A binder at this site on a methyltransferase domain-containing protein from the Terrabacteria group has to satisfy a chemically mixed surface. An arginine lies near several acidic side chains, with small nonpolar patches and loop backbone alongside, so a charge that suits one neighbor may repel another.

The target sequence: MHAERGEDSRMTRWQGTDAPRGDDYDARWRSLAASGQNVHGEADLVESLLREYGGSRVLDAGCGTGRVAIELARRGFSTVGVDADPGMLAGAREKAPDLPWLEADLAGLDGHLDELFDLVLLAGNVMIFVAPHTEPTVLRQLSARLMPGGLLLAGFQIKPDRVSLADYDEYAQSAGLQAVARWATWDRAPYEGGAYAVSLHRRTDQAVSAHSSSQAKLRR

The starting binder, a 124-residue nanobody: QVQLVESGGGLVQAGGSLRLSCAASERTFRRYGMGWFRQAPGKEREFVAAINSSGGITDYADSVKGRFTISRDNNKNTISLQMNSLKPEDTAVYYCAAGRFLSGRFSERFVEHWGQGTQVTVSS

A model of the two together, with the target as the first chain:
């Protein structure tokens, strides 16, 4: 929970949508699963990346009703779900009361979430639903929850009035995260400029060096 | 894989003090909140105190507030429990625990690793 002093509540873009909430949201996913569609592409990719880079501790940031976090826990990963929407978390707690669910704004995790993770997941378009102008702060907060060498994995739609991939990469770099890969889908289809991207960044082991910038700009 | 090693238990007179320590690997120390639980014979294990991974947030059971202090030593990768003004009802096996410290709480259900325990006996 992020407390605000005497101002209007800040609203995430999610809170202003008419998207399904709680049981309605889960019913859609249950229907897709009942039809045989793979509803766990995100968990598949997370698992494969953790096998490649190492680790087992995952933060599902913007976890909603817990679809991905619950599946990752079922696969043996140590998972925490965080979401700002109490209606979504009520669904998560009903489905998996034994998993750790945290109500918090991604822009204000300090003092609420103190552990470090091997991978932080932003599934379900989380980055286009954060409050306007908070994208750099969210990325700094999430980067601070990664072990050195840990991974940030995010999938979101590319829309004209939401964070661009260029800005996302710039904000990630400012938060100490280096771009590693980008795909069009959760099963690693090549990204060729489309309207959806799955982006992988990795927390660097060292601070950005001012010496590198100075050397690169030496001219008289 | 994770090893938590307690020390500092023993026999002490009521009103006395003891200091417990728990050593953990650097990886465990950086990744987890840490805490102490205790169990007296025939009773359920109960929370005593916890400290988050940064050391900035602590939590205490009501029965020990003002008497016990949890702290961490980053140089030794240890946490400690200073126990002052000990009472016979503090007699128990004390267990170090590593787990999740969420929203100022350290819940037993989210403990991932336990130490072997160290006996504290407070004589009347």
């Amino acid at each position: 929970m992020h407390a605000e002093r005497g101002e209007d509540s800040r609203m995430t873009r999610w809170q202003g949508t008419d998207a399904p909430r709680g049981d309605d949201y889960d019913a859609r996913w249950r229907s897709l699963a009942a039809s045989g569609q793979n509803v766990h592409g995100e968990a598949d990719l997370v698992e494969s990346l953790l096998r490649e880079y190492g680790g087992s501790r995952v933060l599902d940031a913007g976890c909603g009703t817990g679809r991905v976090a619950i599946e990752l826990a079922r696969r043996g990963f140590s998972t925490v779900g965080v979401d700002a929407d109490p209606g979504m978390l009520a669904g998560a707690r009903e489905k998996a009361p034994d998993l750790p669910w945290l109500e918090a704004d991604l822009a204000g995790l300090d003092g609420h979430l103190d552990e470090l993770f091997d991978l932080v997941l932003l599934a379900g378009n989380v980055m286009i639903f954060v409050a306007p102008h908070t994208e750099p702060t969210v990325l700094r907060q999430l980067s601070a929850r990664l072990m050195p060498g840990g991974l940030l994995l995010a999938g979101f739609q590319i829309k004209p009035d939401r964070v661009s991939l260029a800005d996302y990469d710039e904000y990630a770099q400012s938060a100490g995260l280096q771009a590693v890969a980008r795909w069009a889908t959760w099963d690693r289809a090549p990204y060729e400029g489309g309207a959806y991207a799955v982006s992988l960044h990795r927390r660097t082991d060292q601070a950005v060096s001012a010496h590198s910038s100075s050397q690169a700009k030496l001219r008289r | 894989q994770v090893q938590l090693v307690e020390s500092g238990g023993g026999l002490v007179q009521a009103g006395g003090s003891l200091r417990l320590s728990c050593a953990a690997s650097e990886r465990t120390f950086r990744r987890y909140g840490m805490g102490w639980f205790r169990q007296a014979p025939g009773k359920e294990r109960e929370f005593v105190a916890a400290i988050n991974s940064s050391g900035g947030i602590t939590d205490y059971a009501d029965s020990v507030k003002g008497r016990f202090t949890i702290s961490r030593d980053n140089n030794k990768n240890t946490i400690s429990l200073q126990m002052n003004s000990l009472k016979p009802e503090d007699t128990a096996v004390y267990y170090c625990a590593a787990g999740r410290f969420l929203s100022g709480r350290f819940s037993e259900r989210f403990v991932e690793h336990w130490g072997q325990g160290t006996q504290v006996t407070v004589s009347s």

Residues are numbered sequentially along each chain, without an antibody numbering scheme. All structures and binding effects here are computed, and none has been tested experimentally. Each mutant is built on, and compared with, the best design so far, which I call the parent sequence.

## Mutant 1: N52S

In the binder's CDR2, N52 hydrogen-bonds to target D114, and the mutation shortens it to serine. By the model's reckoning, N52S is a stronger binder than the parent sequence, so we keep it.

Serine preserves the bond, and binder S54 now bonds to D114 too. The smaller side chain probably lets the loop settle its hydroxyls around the carboxylate.

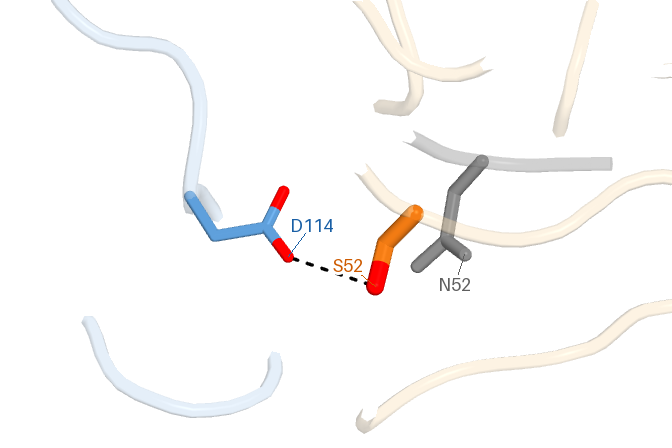
N52S beside target D114, with the old side chain gray, the new one orange and target residues blue. Only one of the repeated predictions is pictured each time, with dashes for its possible hydrogen bonds; the text counts only contacts that most of the models share.

## Mutant 2: S53F

Next door, binder S53 hydrogen-bonds to both the backbone and side chain of target D114. Put simply, S53F is predicted to stick about as tightly as before, and the parent sequence stands.

The ring rests against target D114 and L116, and binder S52 gains contact with D114. The added packing may roughly repay the lost hydrogen bonds.

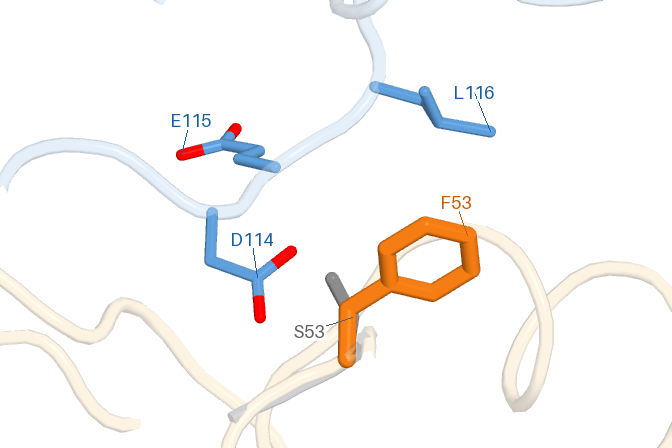
S53F with target D114, E115 and L116.

## Mutant 3: G33A and S53T

G33, in CDR1, has no steady target contact, while S53 again starts from its bonds to target D114. For this pair, the model expects binding to rise, and both mutations go forward.

T53 lies against D114 and bonds to it through its own backbone, while A33 makes no steady contact in this model. Alanine and branched threonine might both stiffen their loops, but I cannot separate their effects.

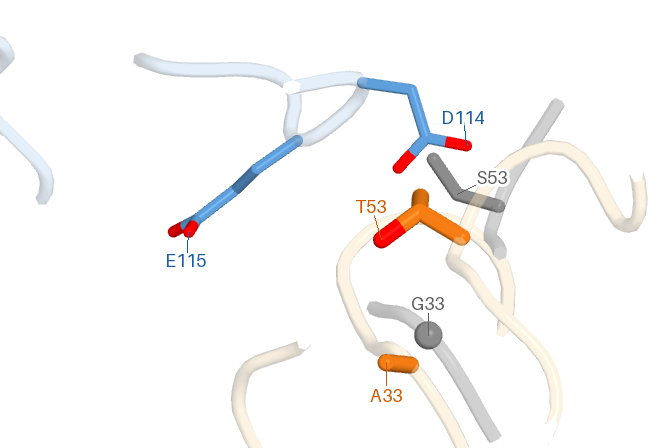
G33A and S53T near target D114 and E115.

## Mutant 4: R100D

This mutation reverses a charge in CDR3. Binder R100 forms a salt bridge with target E115, hydrogen-bonds to S78 and lies against V80 and P100, but it also sits close to the target's positive R57. The prediction marks R100D as affinity-enhancing, and it joins the parent sequence.

D100 bridges to target R57 and still touches P100. Binder R31 gains a backbone hydrogen bond with target L116, and binder R27 bonds to target S56, although binder E112 loses its bridge to R57 and T53 its bond to D114. Turning repulsion from the target's arginine into attraction seems to outweigh the losses.

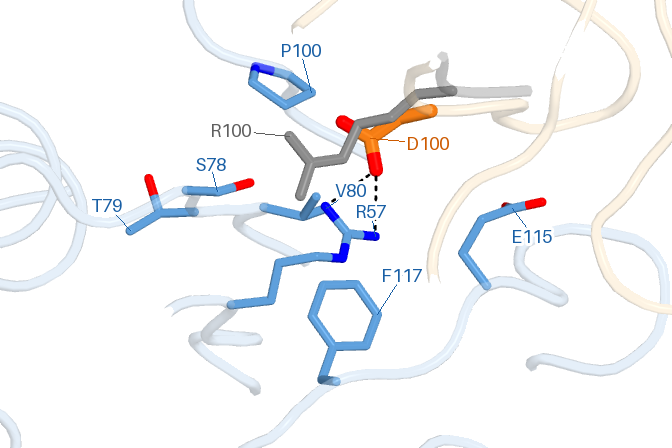
R100D among target R57, S78, V80, P100 and E115.

## Mutant 5: G104E

G104, in CDR3, only grazes target G111. By the model's reckoning, G104E is a far weaker binder, and we discard it.

The model cannot place this mutant reliably, so there are no new contacts to read. The loop may need glycine's flexibility, but the old contacts do not explain the result.

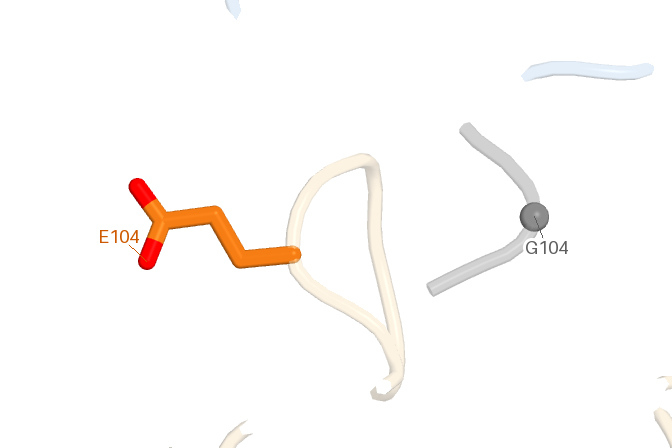
G104E laid onto the parent's pose, with no target residue close enough to draw.

## Mutant 6: R30S, A33S and S103L

In the parent sequence, binder R30 leans on target M147, and A33 now touches target E115. Binder S103 hydrogen-bonds to target H112, both backbone to backbone and through a side chain. Put simply, this trio is predicted to stick far less tightly and is dropped.

No dependable pose emerges. Serine may be too short to reach M147, and leucine has no side-chain hydrogen bond to offer H112, but any of the three mutations could be responsible.

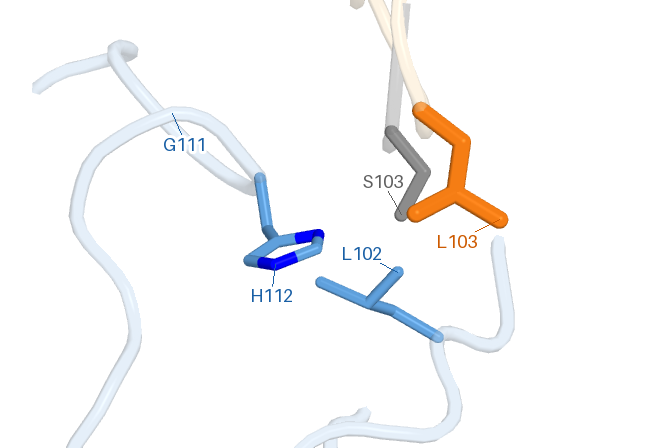
S103L with target L102, G111 and H112.

## Mutant 7: R31L

Binder R31, in CDR1, forms a salt bridge with target D118, lies along R57 and M147, and shares a backbone hydrogen bond with L116. For R31L, the model expects binding to fall sharply, so arginine stays.

The binder's placement becomes uncertain. Leucine offers nonpolar surface but has neither arginine's reach nor its charge, which suggests that the bridge to D118 is an important anchor.

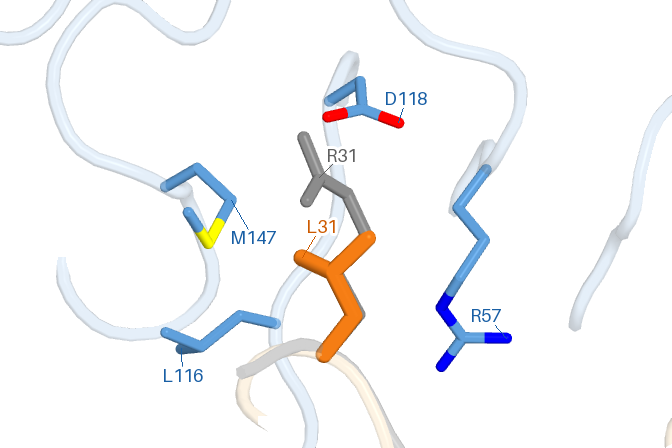
R31L laid onto the parent's pose, near target R57, L116, D118 and M147.

## Mutant 8: R30Y, L102I and S103G

Binder R30 touches target M147, binder L102 nestles against target P100 and the target's own L102, and binder S103 bonds to target H112. The prediction classes this combination as strongly affinity-reducing, and the parent sequence is unchanged.

Again there is no trustworthy pose. Isoleucine branches closer to the backbone and may fit the nonpolar patch poorly, while glycine may loosen the pairing with H112. Both mutants that alter R30 and S103 together fare badly, but neither isolates a cause.

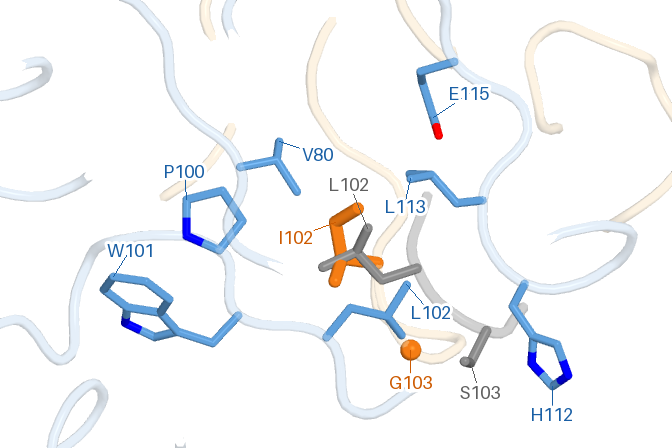
L102I and S103G near target V80, P100, L102 and H112.

## Mutant 9: T53S, I57R and F101M

Binder T53 now touches and hydrogen-bonds to target E115. Binder I57 rests on target G111, and binder F101 only brushes target H112, L113 and E115. By the model's reckoning, this mutant is a stronger binder, and it becomes the parent sequence.

The restored S53 bonds to the backbone of D114 while staying on E115. The binder's new R57 keeps the contact with G111 and adds a hydrogen bond to its backbone, and the backbone of M101 bonds to E115. Better hydrogen bonding along this target loop plausibly explains the gain, even though binder D100 now sits near the like-charged E115. No single mutation can take the credit.

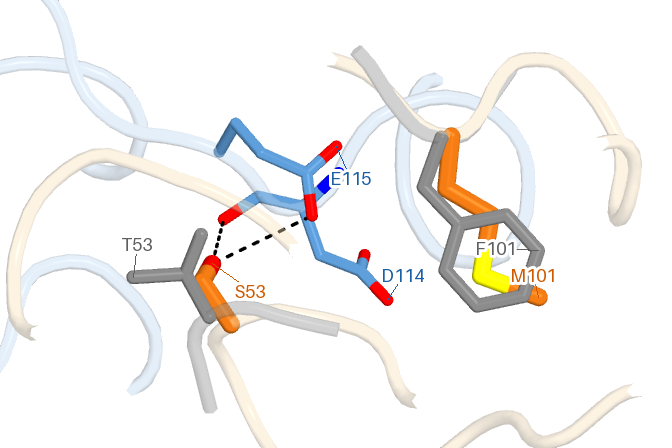
T53S and F101M beside target D114 and E115.

## Mutant 10: G56S and S103N

G56, in CDR2, has no steady partner, and binder S103 holds target H112. Put simply, the pair is predicted to leave binding about where it was, and we do not adopt it.

S56 bonds to target D114, while N103 keeps the bonds to H112 and touches target L102. Binder E112 regains its bridge to target R57, but binder S52 and D100 lose their packing against target D114 and V80, respectively. The gains and losses may cancel.

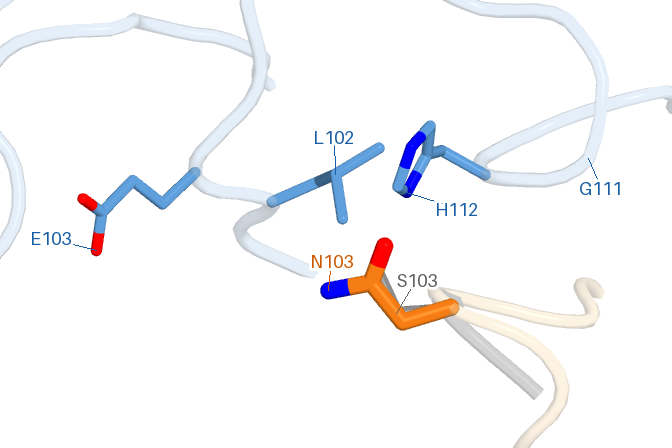
S103N with target L102, E103, G111 and H112.

## Mutant 11: S103N

Here the binder's S103, bonded to target H112, changes by itself. For S103N, the model expects binding to hold, and the parent sequence stays as it is.

Asparagine reproduces serine's bonds. Binder E112 again bridges to target R57, and binder S52 again loses contact with target D114. Either small polar residue appears to serve, and the comparison suggests that G56S adds little.

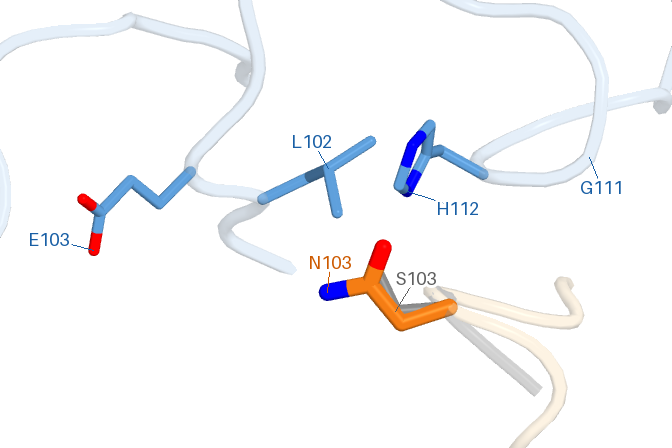
S103N alone, near target L102, E103, G111 and H112.

## Mutant 12: R27M, G99E and R109S

Binder R27 skims target G55, S56 and D118, and binder G99 skims target E115. R109, in CDR3, bonds to the backbone of target P97 and forms a salt bridge with D98. The prediction marks this set as strongly affinity-reducing, and it is set aside.

The model finds no convincing arrangement. Removing two arginines and adding a glutamate makes the binder more negative near acidic target residues, a plausible penalty, though crowding at position 99 could also contribute.

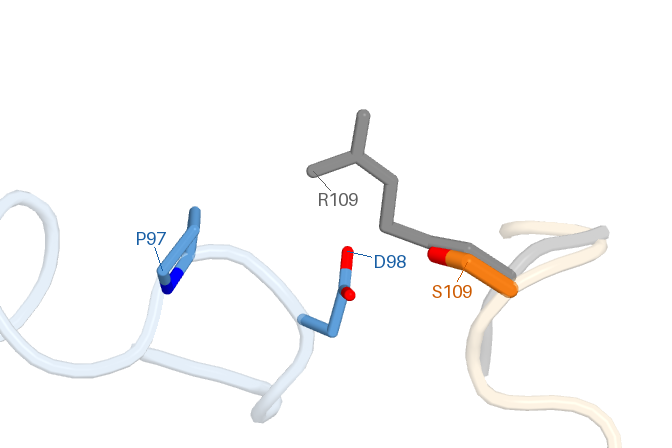
R109S laid onto the parent's pose, beside target P97 and D98.

## Mutant 13: T28I, S103N and E112D

Binder T28 has no steady contact, S103 bonds to target H112, and binder E112, in CDR3, hydrogen-bonds to target S78. By the model's reckoning, this mutant binds more strongly, and all three mutations are carried forward.

D112 keeps the S78 bond and adds a salt bridge to target R57. N103 retains its bonds, I28 finds no steady partner, and binder S52 loses its packing on target D114. Since S103N alone is neutral, I suspect the shorter acid is better placed between R57 and S78. However, the two previous S103N mutants form a similar bridge without a gain, and T28I may matter indirectly.

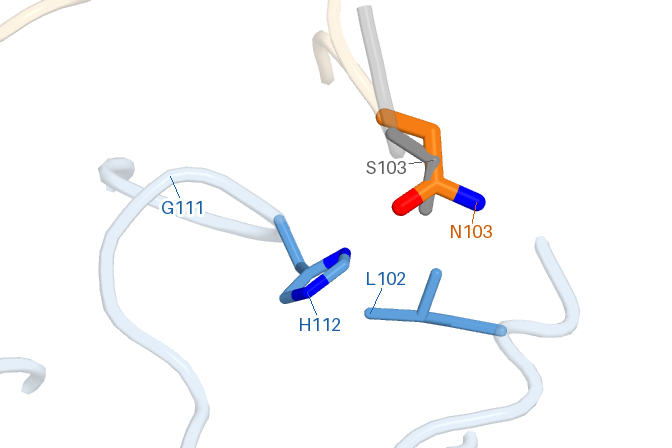
S103N beside target L102, G111 and H112.

## Mutant 14: S52W, S54T and D100E

Binder S52 and S54 now sit only lightly against target D114, with S52 also near E115. Binder D100 bridges to target R57 and touches V80, close to E115. Put simply, these mutations are predicted to weaken the grip greatly, and none is kept.

No reliable complex is predicted. Tryptophan may crowd a spot where shrinking the side chain helped, and the longer glutamate may misplace its charge between R57 and E115. The effects cannot be separated.

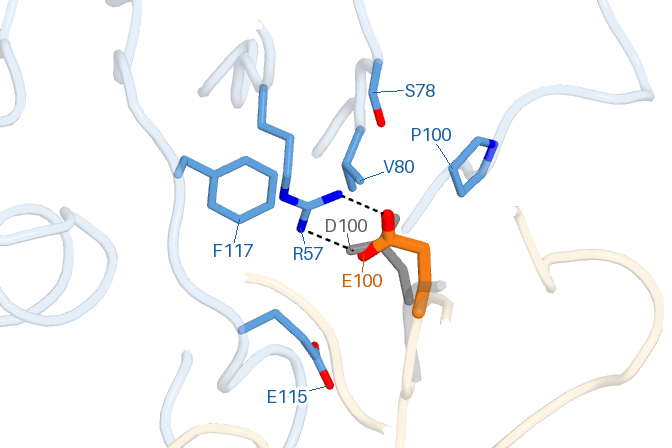
D100E among target R57, S78, V80, P100 and E115.

## Mutant 15: R27L, D100G and R109Y

Binder R27 brushes target G55 and S56, D100 bridges to target R57 and touches V80, and binder R109 bonds to the backbone of target P97. For this combination, the model expects binding to fall steeply, and the parent sequence is retained.

L27 has no steady contact, G100 only grazes target E115, and Y109 lies against target D98. Binder L102 and F110 pick up contact with target V80, and F110 with target R57, but binder R31 loses its backbone bond to L116. The new packing probably cannot replace the lost salt bridge and hydrogen bonds, though no mutation is isolated.

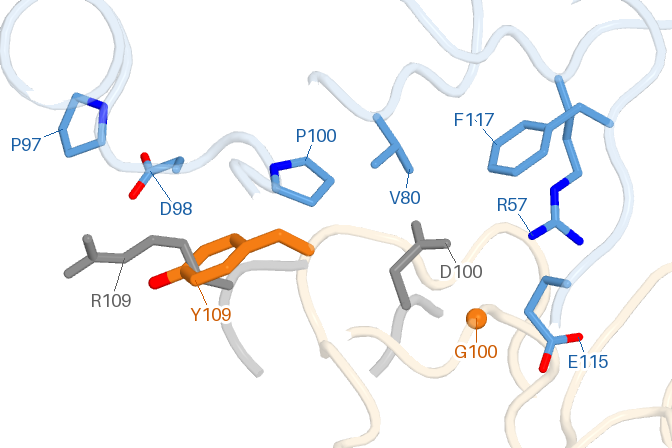
D100G and R109Y near target R57, V80, P97, D98 and E115.

## The resulting design

Mutant 13 is the best overall, with a confidently modeled interface and far stronger predicted binding than the start. It carries T28I, G33A, N52S, I57R, R100D, F101M, S103N and E112D.

Its sequence: QVQLVESGGGLVQAGGSLRLSCAASERIFRRYAMGWFRQAPGKEREFVAAISSSGGRTDYADSVKGRFTISRDNNKNTISLQMNSLKPEDTAVYYCAAGDMLNGRFSERFVDHWGQGTQVTVSS

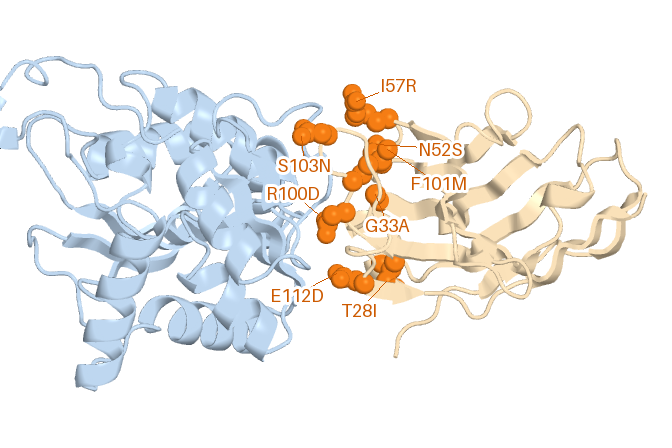
The whole final complex, with the target pale blue, the binder pale orange and side chains that differ from the start as orange spheres.

## What this target wants

The predictions favor charges matched to their immediate neighbors: aspartates at binder positions 100 and 112 facing target R57, and arginine at binder position 31 reaching target D118. Single mutations support the choices at 31 and 100 most directly.

Along the target's loop from G111 to E115, the models favor hydrogen bonding, with serine at binder positions 52 and 53, arginine at 57, and serine or asparagine at 103. Binder L102 and F110 cover the nonpolar patch around target P100, while binder R30 and R109 contact target M147 and P97, although none of these four is changed alone.

The predictions argue against arginine at binder position 100, leucine at 31 and glutamate in place of G104. More tentatively, they discourage bulk at 52 and trading the binder's salt bridges for nonpolar contact.